# Nanobody substitutions against a 2'-5' RNA ligase family protein

The target was a 2'-5' RNA ligase family protein from Alphaproteobacteria.

Target sequence: MLVIVSRLDIGAADRKWIEGIRRDHDPQRAIIDAHFTHVFPFAFSSTAEVISHAATIAASTDVVTFQLSKAAAVRDATAPRSLVFLLPTEGELEIRRLHDRLYSGVLAPMLRADIPFVSHVTVAAFDRNDEAERMARELEPFNTQGKLTAMDLLEFDGATVTELHRFQFR

Starting nanobody (VHH), numbered sequentially along the chain: EVQLVESGGGLVQAGESLRLSCAASGSLDKFLQAGWYRQPPGKQREGVAAIKYDGTTNYAESVKGRFAISKANAKNTVYLQMNSLRPEDTAVYYCKVFDDLKTYWGQGTQVTVSS

Computed backbone of the complex, before any changes:
């Protein structure tokens, strides 16, 4: 499965805070660090076509300055659990536009139109929704400012993540 | 194990000020974030103010301009200066710290604001 993400360019204290939460509560903590997902996991026959497409989009994408300052509990559509998201209060429109531009051309058929896009950083998963809601309330107030300077094409084989290509933003 | 002890709560009239203190049993400069939370009667605990390792502060909208969080690393103490208090600020106030291992909570101190 392929996926396109951006990792966070954030200060050391914020990184330790986010990764500290994820260490205790995020099943993916050992697989990938905190990130925004731009293109969700998909199967594709030609990695080279995906790289060419993503490179074209990245070449016309400015560095995104963002602020995360809201948290929300969200029911996972794919498993019987609730997730805790950190949500952008600045940069959301730029991330949404990047998502939309990536789901064009060769990737247009991969869009799940039945799933609304919400830009987010996942930090936790809980079996019980009330635990996720409590964490979301108790994470605020916070303000993590940072940048997205690149995006990465990753391959996930069920256990490990392999970085196939990094695309710098302009 | 880190222990947190809050003090400075009490009964005050609307418009008055209080200063809460939270004394930590460990070195405060090792905590990535400290904060104040409150639980109003019959409601869920909510965030009030936070201070990061680098001194950056964040506030709930309801207290911006009235409350100020600070810390004194030499004294291992986190403070909440509460000005222009209102009856809706009535709550048990809790100190929280986060290190790179886990979160610690204090026992809480009652603040009651009468009209």
């Amino acid at each position: 499965m392929l996926v396109i993400v951006s990792r966070l360019d954030i200060g050391a204290a914020d990184r330790k805070w986010i990764e500290g939460i994820r260490r205790d509560h995020d099943p993916q903590r050992a697989i990938i660090d905190a990130h925004f997902t731009h293109v969700f996991p998909f199967a594709f026959s030609s990695t080279a076509e995906v790289i060419s497409h993503a490179a074209t989009i990245a070449a016309s994408t400015d560095v995104v300055t963002f602020q995360l300052s809201k948290a929300a509990a969200v029911r996972d559509a794919t498993a019987p659990r609730s997730l805790v998201f950190l949500l952008p209060t600045e940069g959301e429109l730029e991330i949404r536009r990047l998502h939309d531009r990536l789901y064009s051309g060769v990737l247009a058929p991969m869009l799940r139109a039945d799933i609304p896009f919400v830009s987010h950083v996942t930090v936790a998963a809980f079996d019980r929704n009330d635990e996720a809601e409590r964490m979301a309330r108790e994470l605020e107030p916070f303000n993590t400012q940072g940048k997205l300077t690149a995006m990465d094409l990753l391959e996930f084989d069920g256990a490990t993540v392999t970085e196939l290509h990094r695309f710098q933003f302009r | 194990e880190v222990q947190l002890v809050e003090s400075g709560g009490g009964l005050v009239q609307a418009g008055e000020s209080l200063r809460l203190s939270c004394a930590a049993s460990g070195s405060l400069d090792k905590f990535l974030q400290a904060g104040w939370y409150r639980q109003p009667p019959g409601k869920q605990r909510e965030g009030v103010a936070a201070i990061k390792y680098d001194g950056t502060t964040n506030y709930a909208e309801s207290v911006k301009g009235r409350f100020a969080i600070s810390k004194a690393n030499a004294k291992n103490t986190v403070y909440l200066q509460m000005n222009s208090l209102r009856p809706e600020d009535t709550a048990v106030y809790y100190c929280k710290v986060f290190d790179d291992l886990k979160t610690y909570w204090g026992q809480g101190t009652q603040v009651t604001v009468s009209s």

All structures and binding outcomes below were predicted by computer, and none was measured.

## 1. L32Q, Q33D, K52T and D100Q

The first design combined L32Q and Q33D in CDR1, K52T in CDR2 and D100Q in CDR3. Predicted affinity fell sharply relative to the starting nanobody.

Originally, binder L32 and Q33 lay against K16 and W17 on a target helix. Binder K52 formed a salt bridge with target D14 and a hydrogen bond to the backbone of target N143, while the backbone of binder D100 bonded to target R23. The variant could not be placed reliably, so its contacts were unknown. Less nonpolar surface beside the helix may have contributed, but no single substitution could be blamed.

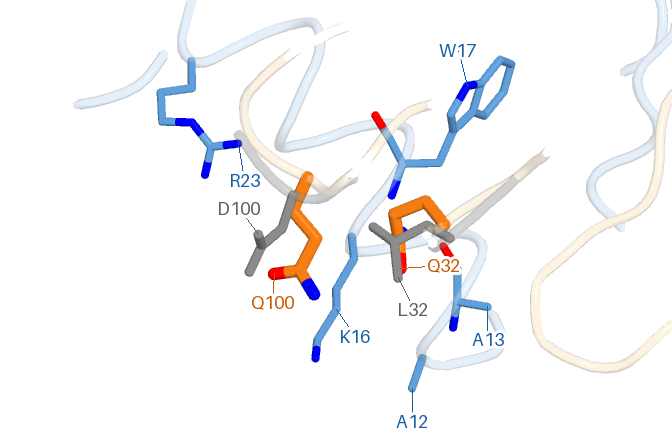
L32Q and D100Q, overlaid on the earlier pose near target A12, A13, K16, W17 and R23, with old side chains in gray, new ones in orange and target residues in blue. These views use one predicted model apiece and draw its polar contacts as dashes; the text counts only contacts that most of the models share.

## 2. L32I, Q33R, N58S and F98W

Together, L32I, Q33R, N58S (CDR2) and F98W (CDR3) were predicted to be neutral, and the starting nanobody remained the running best.

Binder I32 reached target W17 as well as K16, and R33 kept the contact with W17. Binder N58 had rested on the target loop P141, F142 and N143; S58 stayed against the first two and hydrogen-bonded to the N143 backbone. However, W98 touched only target W17, whereas F98 had also covered G20. Binder K96 and W105 both lost their contacts with target E138. Gains and losses may have cancelled.

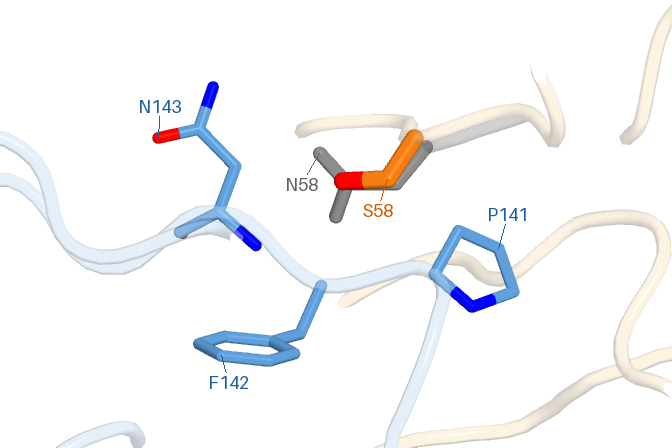
N58S beside target P141, F142 and N143.

## 3. N58Y

On its own, N58Y was predicted to be deleterious, and it was not kept.

No dependable binding pose emerged. Asparagine had fitted against target P141, F142 and N143, and serine had also been accommodated there. The much larger tyrosine ring was plausibly too bulky to sit so close to this loop.

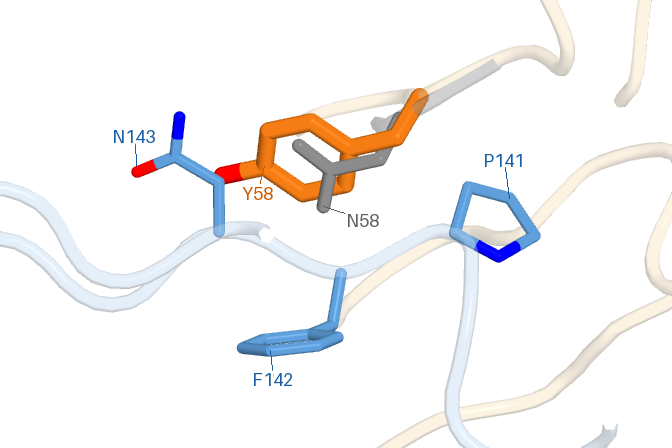
N58Y beside target P141, F142 and N143.

## 4. L32D, K52R, N58I and L101Q

This design carried L32D, K52R, N58I and, in CDR3, L101Q. It showed a large fall in predicted affinity.

Its orientation on the target was unresolved. L32D put a short, charged group where leucine had met target K16, and N58I put a branched hydrocarbon beside the P141–N143 loop. K52R kept a positive charge for target D14 but added bulk. Binder L101 had only grazed target R23 and D24. The four effects could not be separated.

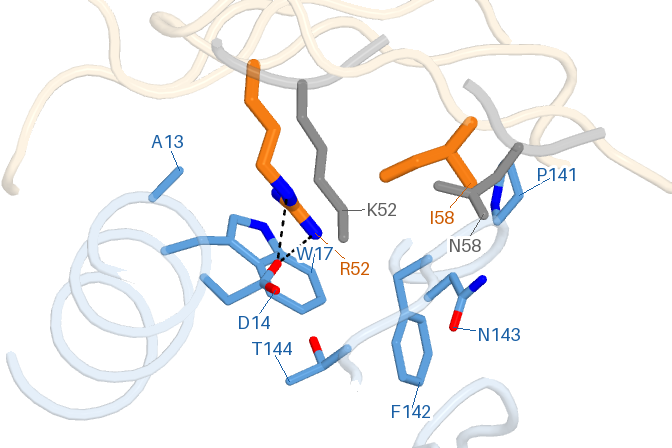
K52R and N58I with target A13, D14, W17 and P141–T144.

## 5. F98I

The single substitution F98I was predicted to be strongly deleterious.

Binder F98 had lain across target W17 and G20, and the isoleucine variant had no well-defined pose. Because both side chains are hydrophobic, hydrophobicity alone was evidently insufficient here. A flat ring can lie close to a helix at a glycine, whereas the shorter, β-branched isoleucine probably fitted this surface poorly.

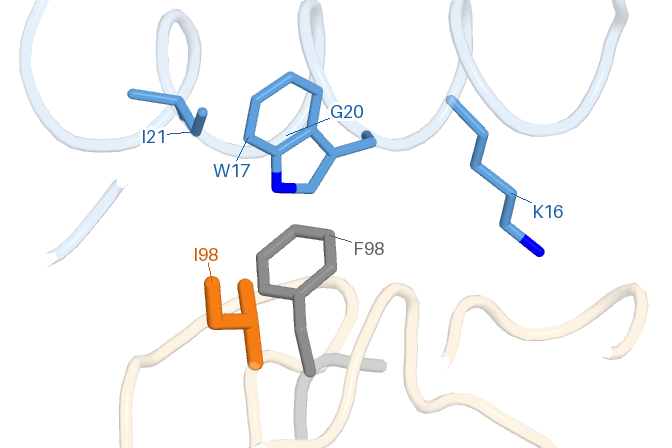
F98I with target K16, W17, G20 and I21.

## 6. A50S and D100R

When A50S in CDR2 was paired with D100R, predicted affinity dropped steeply.

Binder A50 had made only marginal contact with target P141, and D100 had bonded to target R23 through its backbone. Arginine could in principle keep that bond, but it would bring positive charge near target R23 and K16. Repulsion was therefore a possible cause, although the pose was uncertain and A50S was not examined alone.

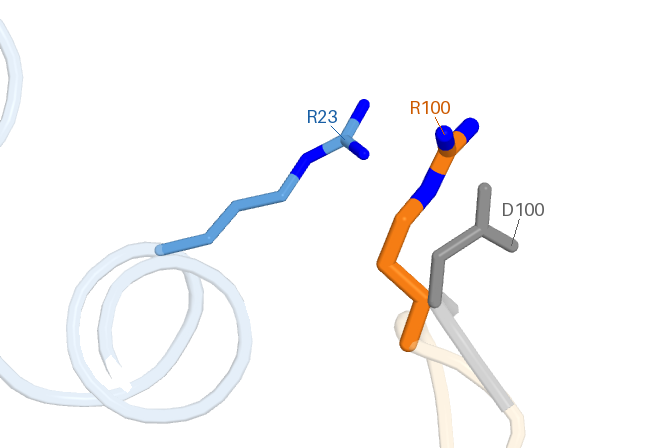
D100R beside target R23.

## 7. Q33R and F98W

The pair Q33R and F98W was predicted to be deleterious.

Both substitutions enlarged binder side chains that contacted target W17, possibly crowding it, and no convincing complex was obtained. The same pair had been part of the neutral design 2, which suggested that L32I and N58S had offset its cost there.

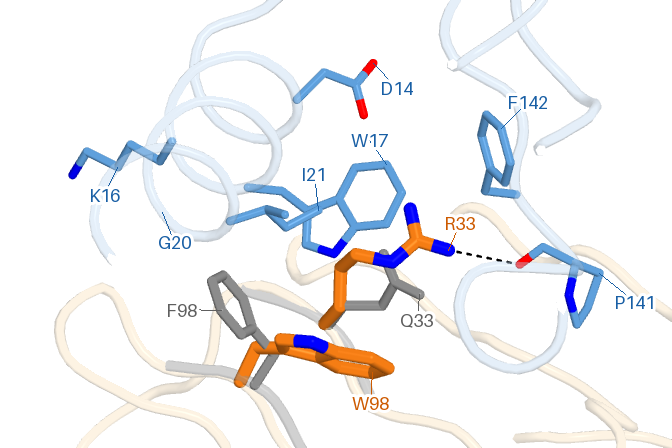
F98W and Q33R with target D14, K16, W17, G20, I21, P141 and F142.

## 8. F98I and L101W

Combining F98I with L101W lowered predicted affinity substantially.

Tryptophan offered more surface at binder position 101, where leucine had scarcely reached target R23 and D24, but the variant found no reliable pose. F98I alone had been enough for a large loss, so the result showed only that L101W did not rescue it.

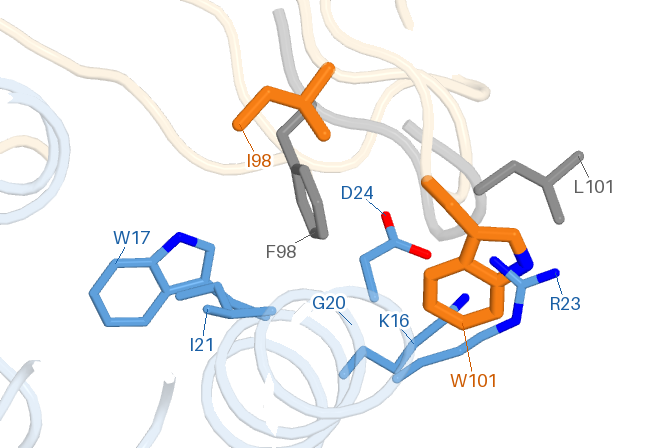
L101W and F98I with target K16, W17, G20, I21, R23 and D24.

## 9. F98I and D100Q

F98I together with D100Q was predicted to be highly deleterious.

The design gave up the binder's ring over target W17 and G20 and removed a negative charge near target R23. Its placement was again uncertain. The outcome resembled that of F98I alone, leaving the effect of D100Q undetermined.

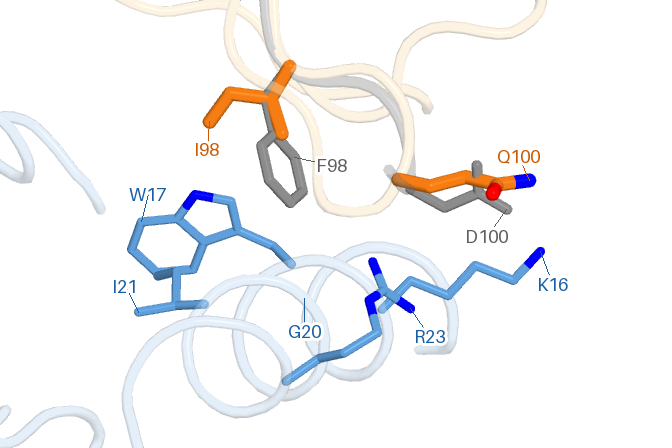
D100Q and F98I overlaid on the earlier pose, with target K16, W17, G20, I21 and R23.

## 10. Y59F and F98Q

With Y59F in CDR2 and F98Q, predicted affinity was essentially unchanged, and the starting nanobody remained the running best.

Binder position 59 only brushed target P141 with either ring. Q98 replaced the packing against target W17 and G20 with a hydrogen bond to W17, whose indole NH can donate to an amide oxygen. Elsewhere, binder K52 and D54 gained contact with target A13, and Y53 with target K16, while K52 lost its bond to the N143 backbone. Position 98 thus appeared to accept a polar partner for W17 in place of an aromatic one.

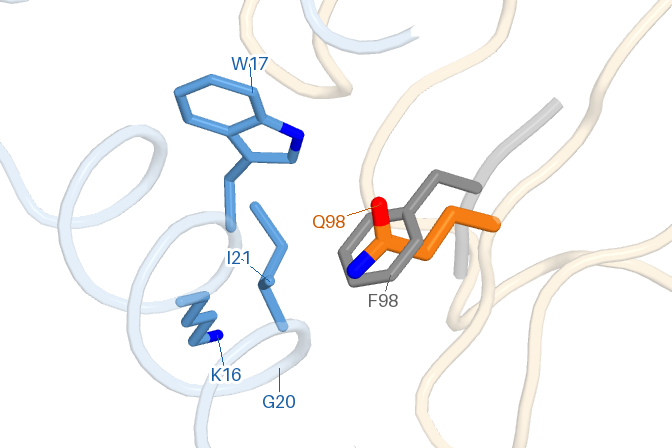
F98Q with target K16, W17, G20 and I21.

## 11. L32Y, A50V, Y59V and L101V

The set L32Y, A50V, Y59V and L101V produced a large decline in predicted affinity.

L32Y placed a large ring where leucine had met target K16. The three valines replaced binder residues with little target contact, and might instead have disturbed the nanobody's own packing. Without a trustworthy pose, the earlier contacts did not identify a cause.

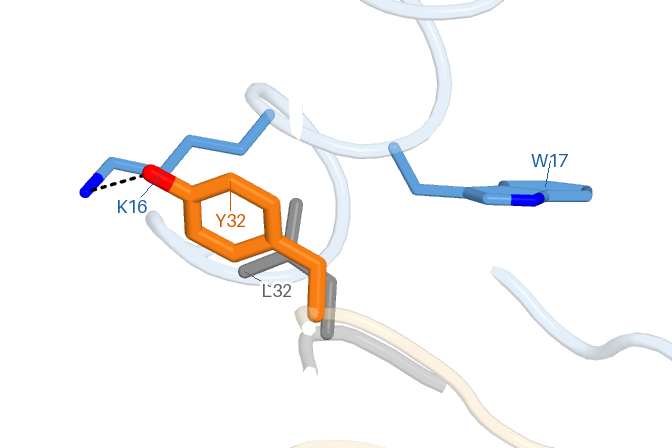
L32Y beside target K16 and W17.

## 12. K52L

K52L alone was predicted to be beneficial, and this design became the running best.

Binder L52 gave up the salt bridge with target D14 and the hydrogen bond to the N143 backbone, and instead nestled against target A13, D14 and W17. Binder Y53 gained contact with target K16, D54 with A13, and F98 with I21. An exposed salt bridge often contributes little, because both charges must shed water to form it. Covering the largely nonpolar patch around A13 and W17 with leucine was probably worth more.

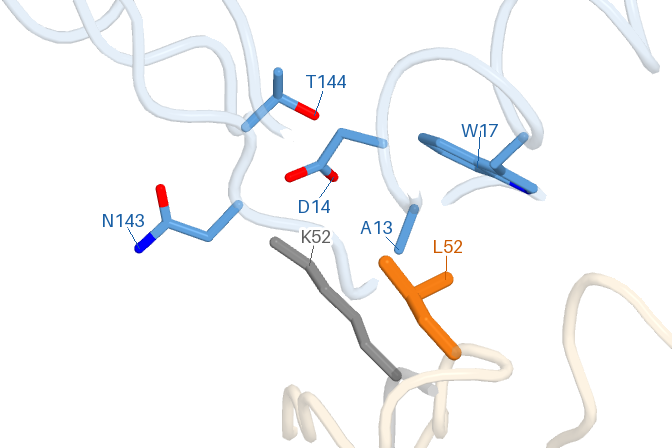
K52L with target A13, D14, W17, N143 and T144.

## 13. L32I and N58S

L32I and N58S were added to the K52L design. Predicted affinity rose, and both were carried forward in the running best.

As in design 2, binder I32 extended its contact from target K16 to W17, and S58 lay against target P141 and F142 while bonding to the N143 backbone. Binder F98 lost its recent contact with target I21. Better coverage of W17 and a small polar group at the loop could each have helped, but neither substitution was tested alone.

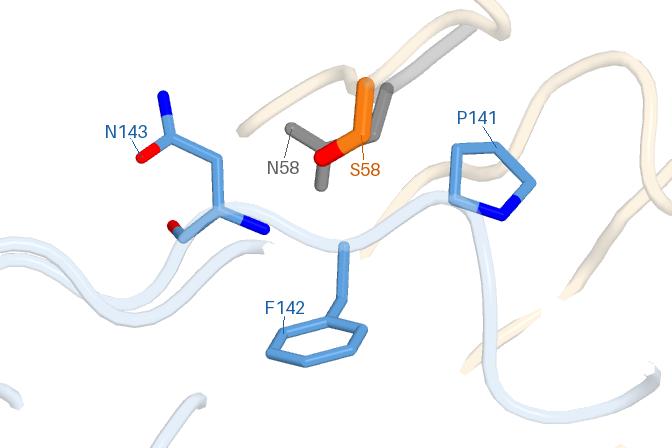
N58S with target P141, F142 and N143.

## 14. I32A, Q33I, L52K and L101G

Applied to the running best, I32A, Q33I, the reversion L52K and L101G were predicted to be deleterious.

Binder A32 still touched target K16 and W17, I33 still touched W17, and G101 remained peripheral. K52 recovered its bonds to target D14 and N143 but lacked leucine's contact with W17. Binder Y53 and D54 lost contact with the helix, although F98 regained target I21. This agreed with the preference for leucine in design 12, though the other substitutions may have shared the cost.

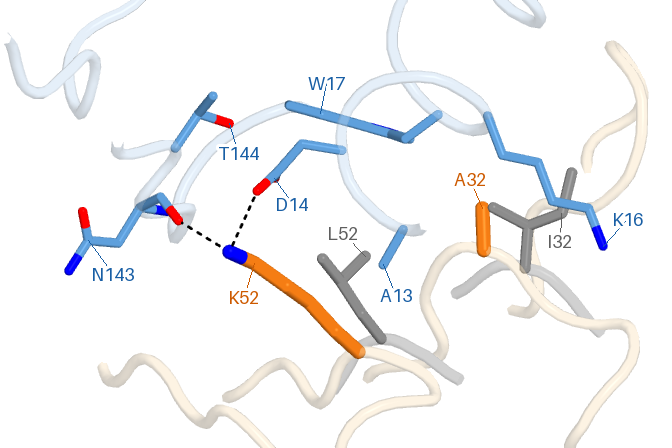
L52K and I32A with target A13, D14, K16, W17, N143 and T144.

## 15. F31M, Q33R, F98E and D100E

This design introduced F31M and Q33R in CDR1 with F98E and D100E in CDR3. Predicted affinity increased, and all four entered the running best.

Binder R33 remained against target W17 and added hydrogen bonds to the backbone of target L139 and P141, linking the helix to the neighbouring segment. E98 exchanged ring packing for a hydrogen bond to W17, as Q98 had. Binder D100 had by now no persistent contact, whereas the longer E100 lay against target K16, formed a salt bridge with it and bonded through its backbone to target R23. Neither residue at position 31 engaged the target consistently.

The gain could not be assigned to one substitution. However, R33 had not made these backbone bonds alongside W98 in design 2, so its value may have depended on its neighbours.

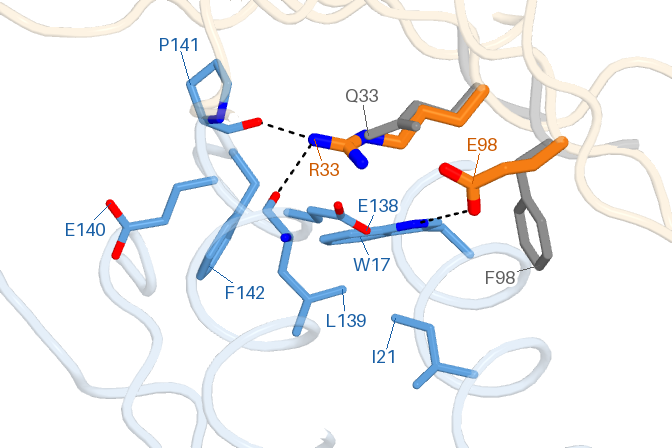
Q33R and F98E with target W17, I21 and E138–F142.

## 16. D54S and L101Y

Predicted affinity fell with D54S in CDR2 and L101Y, and neither was retained.

Binder D54 had rested on target A13, which the smaller serine hardly reached. Y101 lost even leucine's faint contact with target R23. The salt bridge between binder E100 and target K16 also disappeared, suggesting that a substitution at the edge of the interface could unsettle a nearby interaction.

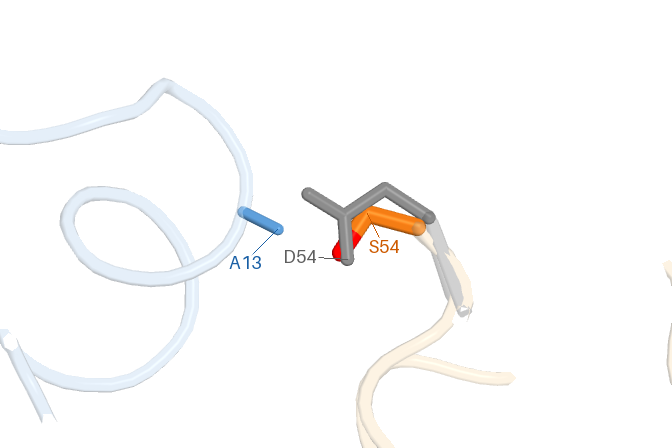
D54S beside target A13.

## 17. R33H, S58N, E98F and E100D

R33H, combined with the reversions S58N, E98F and E100D, was predicted to be deleterious. The running best was unchanged.

Binder H33 kept contact with target W17 but not the bonds to the L139 and P141 backbone. D100 retained its backbone bond to target R23 but no longer reached K16. F98 returned to packing against target W17 and G20. N58 bonded to the target N143 backbone, showing that this bond did not require serine. The shorter side chains at positions 33 and 100 offered a likely, though unisolated, explanation.

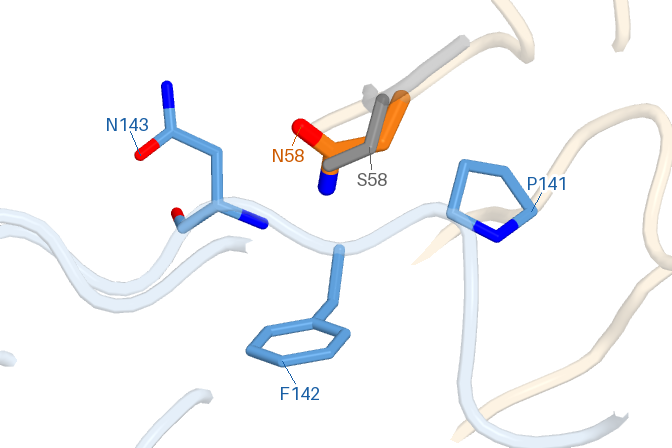
S58N beside target P141, F142 and N143.

## 18. I32L, L52F, Y53W and E98A

The combination of I32L, L52F, Y53W and E98A brought a steep fall in predicted affinity.

Binder I32, L52 and Y53 had together covered target A13, D14, K16 and W17. Larger rings at positions 52 and 53 may have overfilled that space, and alanine could not supply the side-chain hydrogen bond from E98 to W17. These explanations remained tentative because no pose was well supported.

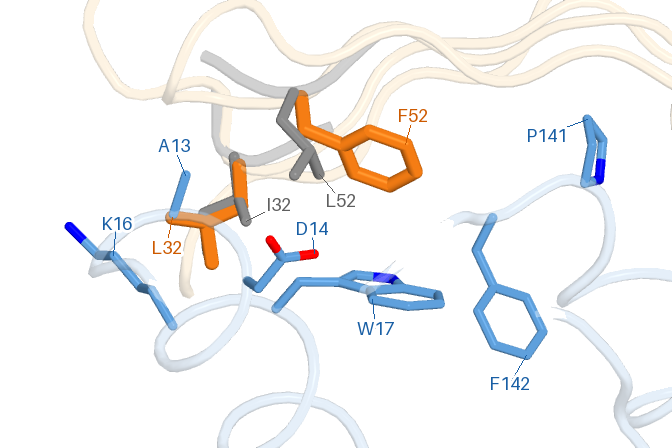
L52F and I32L overlaid on the earlier pose, with target A13, D14, K16, W17, P141 and F142.

## The best design and what the predictions favored

Design 15 was the best overall, with a confidently modelled interface and much higher predicted affinity than the starting nanobody. It carried F31M, L32I, Q33R, K52L, N58S, F98E and D100E.

Final sequence: EVQLVESGGGLVQAGESLRLSCAASGSLDKMIRAGWYRQPPGKQREGVAAILYDGTTSYAESVKGRFAISKANAKNTVYLQMNSLRPEDTAVYYCKVEDELKTYWGQGTQVTVSS

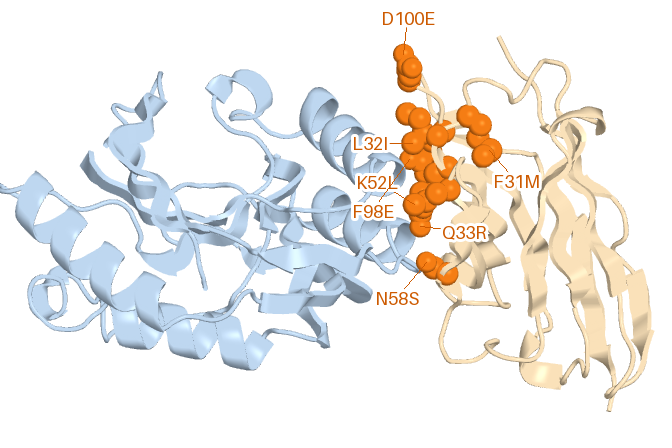
The final complex, with the target in pale blue, the binder in pale orange and side chains that differ from the start as orange spheres.

The predictions favored a binder centred on target W17. Medium-sized aliphatic side chains at binder positions 32 and 52 covered it and the adjacent helix, with Y53 and D54 extending the contact over target A13 and K16. Leucine at 52 was preferred even at the expense of a salt bridge. Position 98 suited either phenylalanine or a long hydrogen-bond acceptor, glutamine or glutamate, directed at W17.

Around this centre, the best design used arginine at 33 to reach the backbone of target L139 and P141, glutamate at 100 to pair with target K16, and a small polar residue at 58 against the P141–N143 loop. These were gained in groups, so their individual worth was uncertain. Binder framework residues Y37, Q44, R45 and W105, which were never varied, held target R137 and E138.

The clearest choices to avoid were isoleucine at 98 and tyrosine at 58, each predicted to be deleterious alone. Evidence from combined substitutions also argued, less firmly, against polar or bulky residues at 32, larger rings at 52 and 53, and positive charge at 100.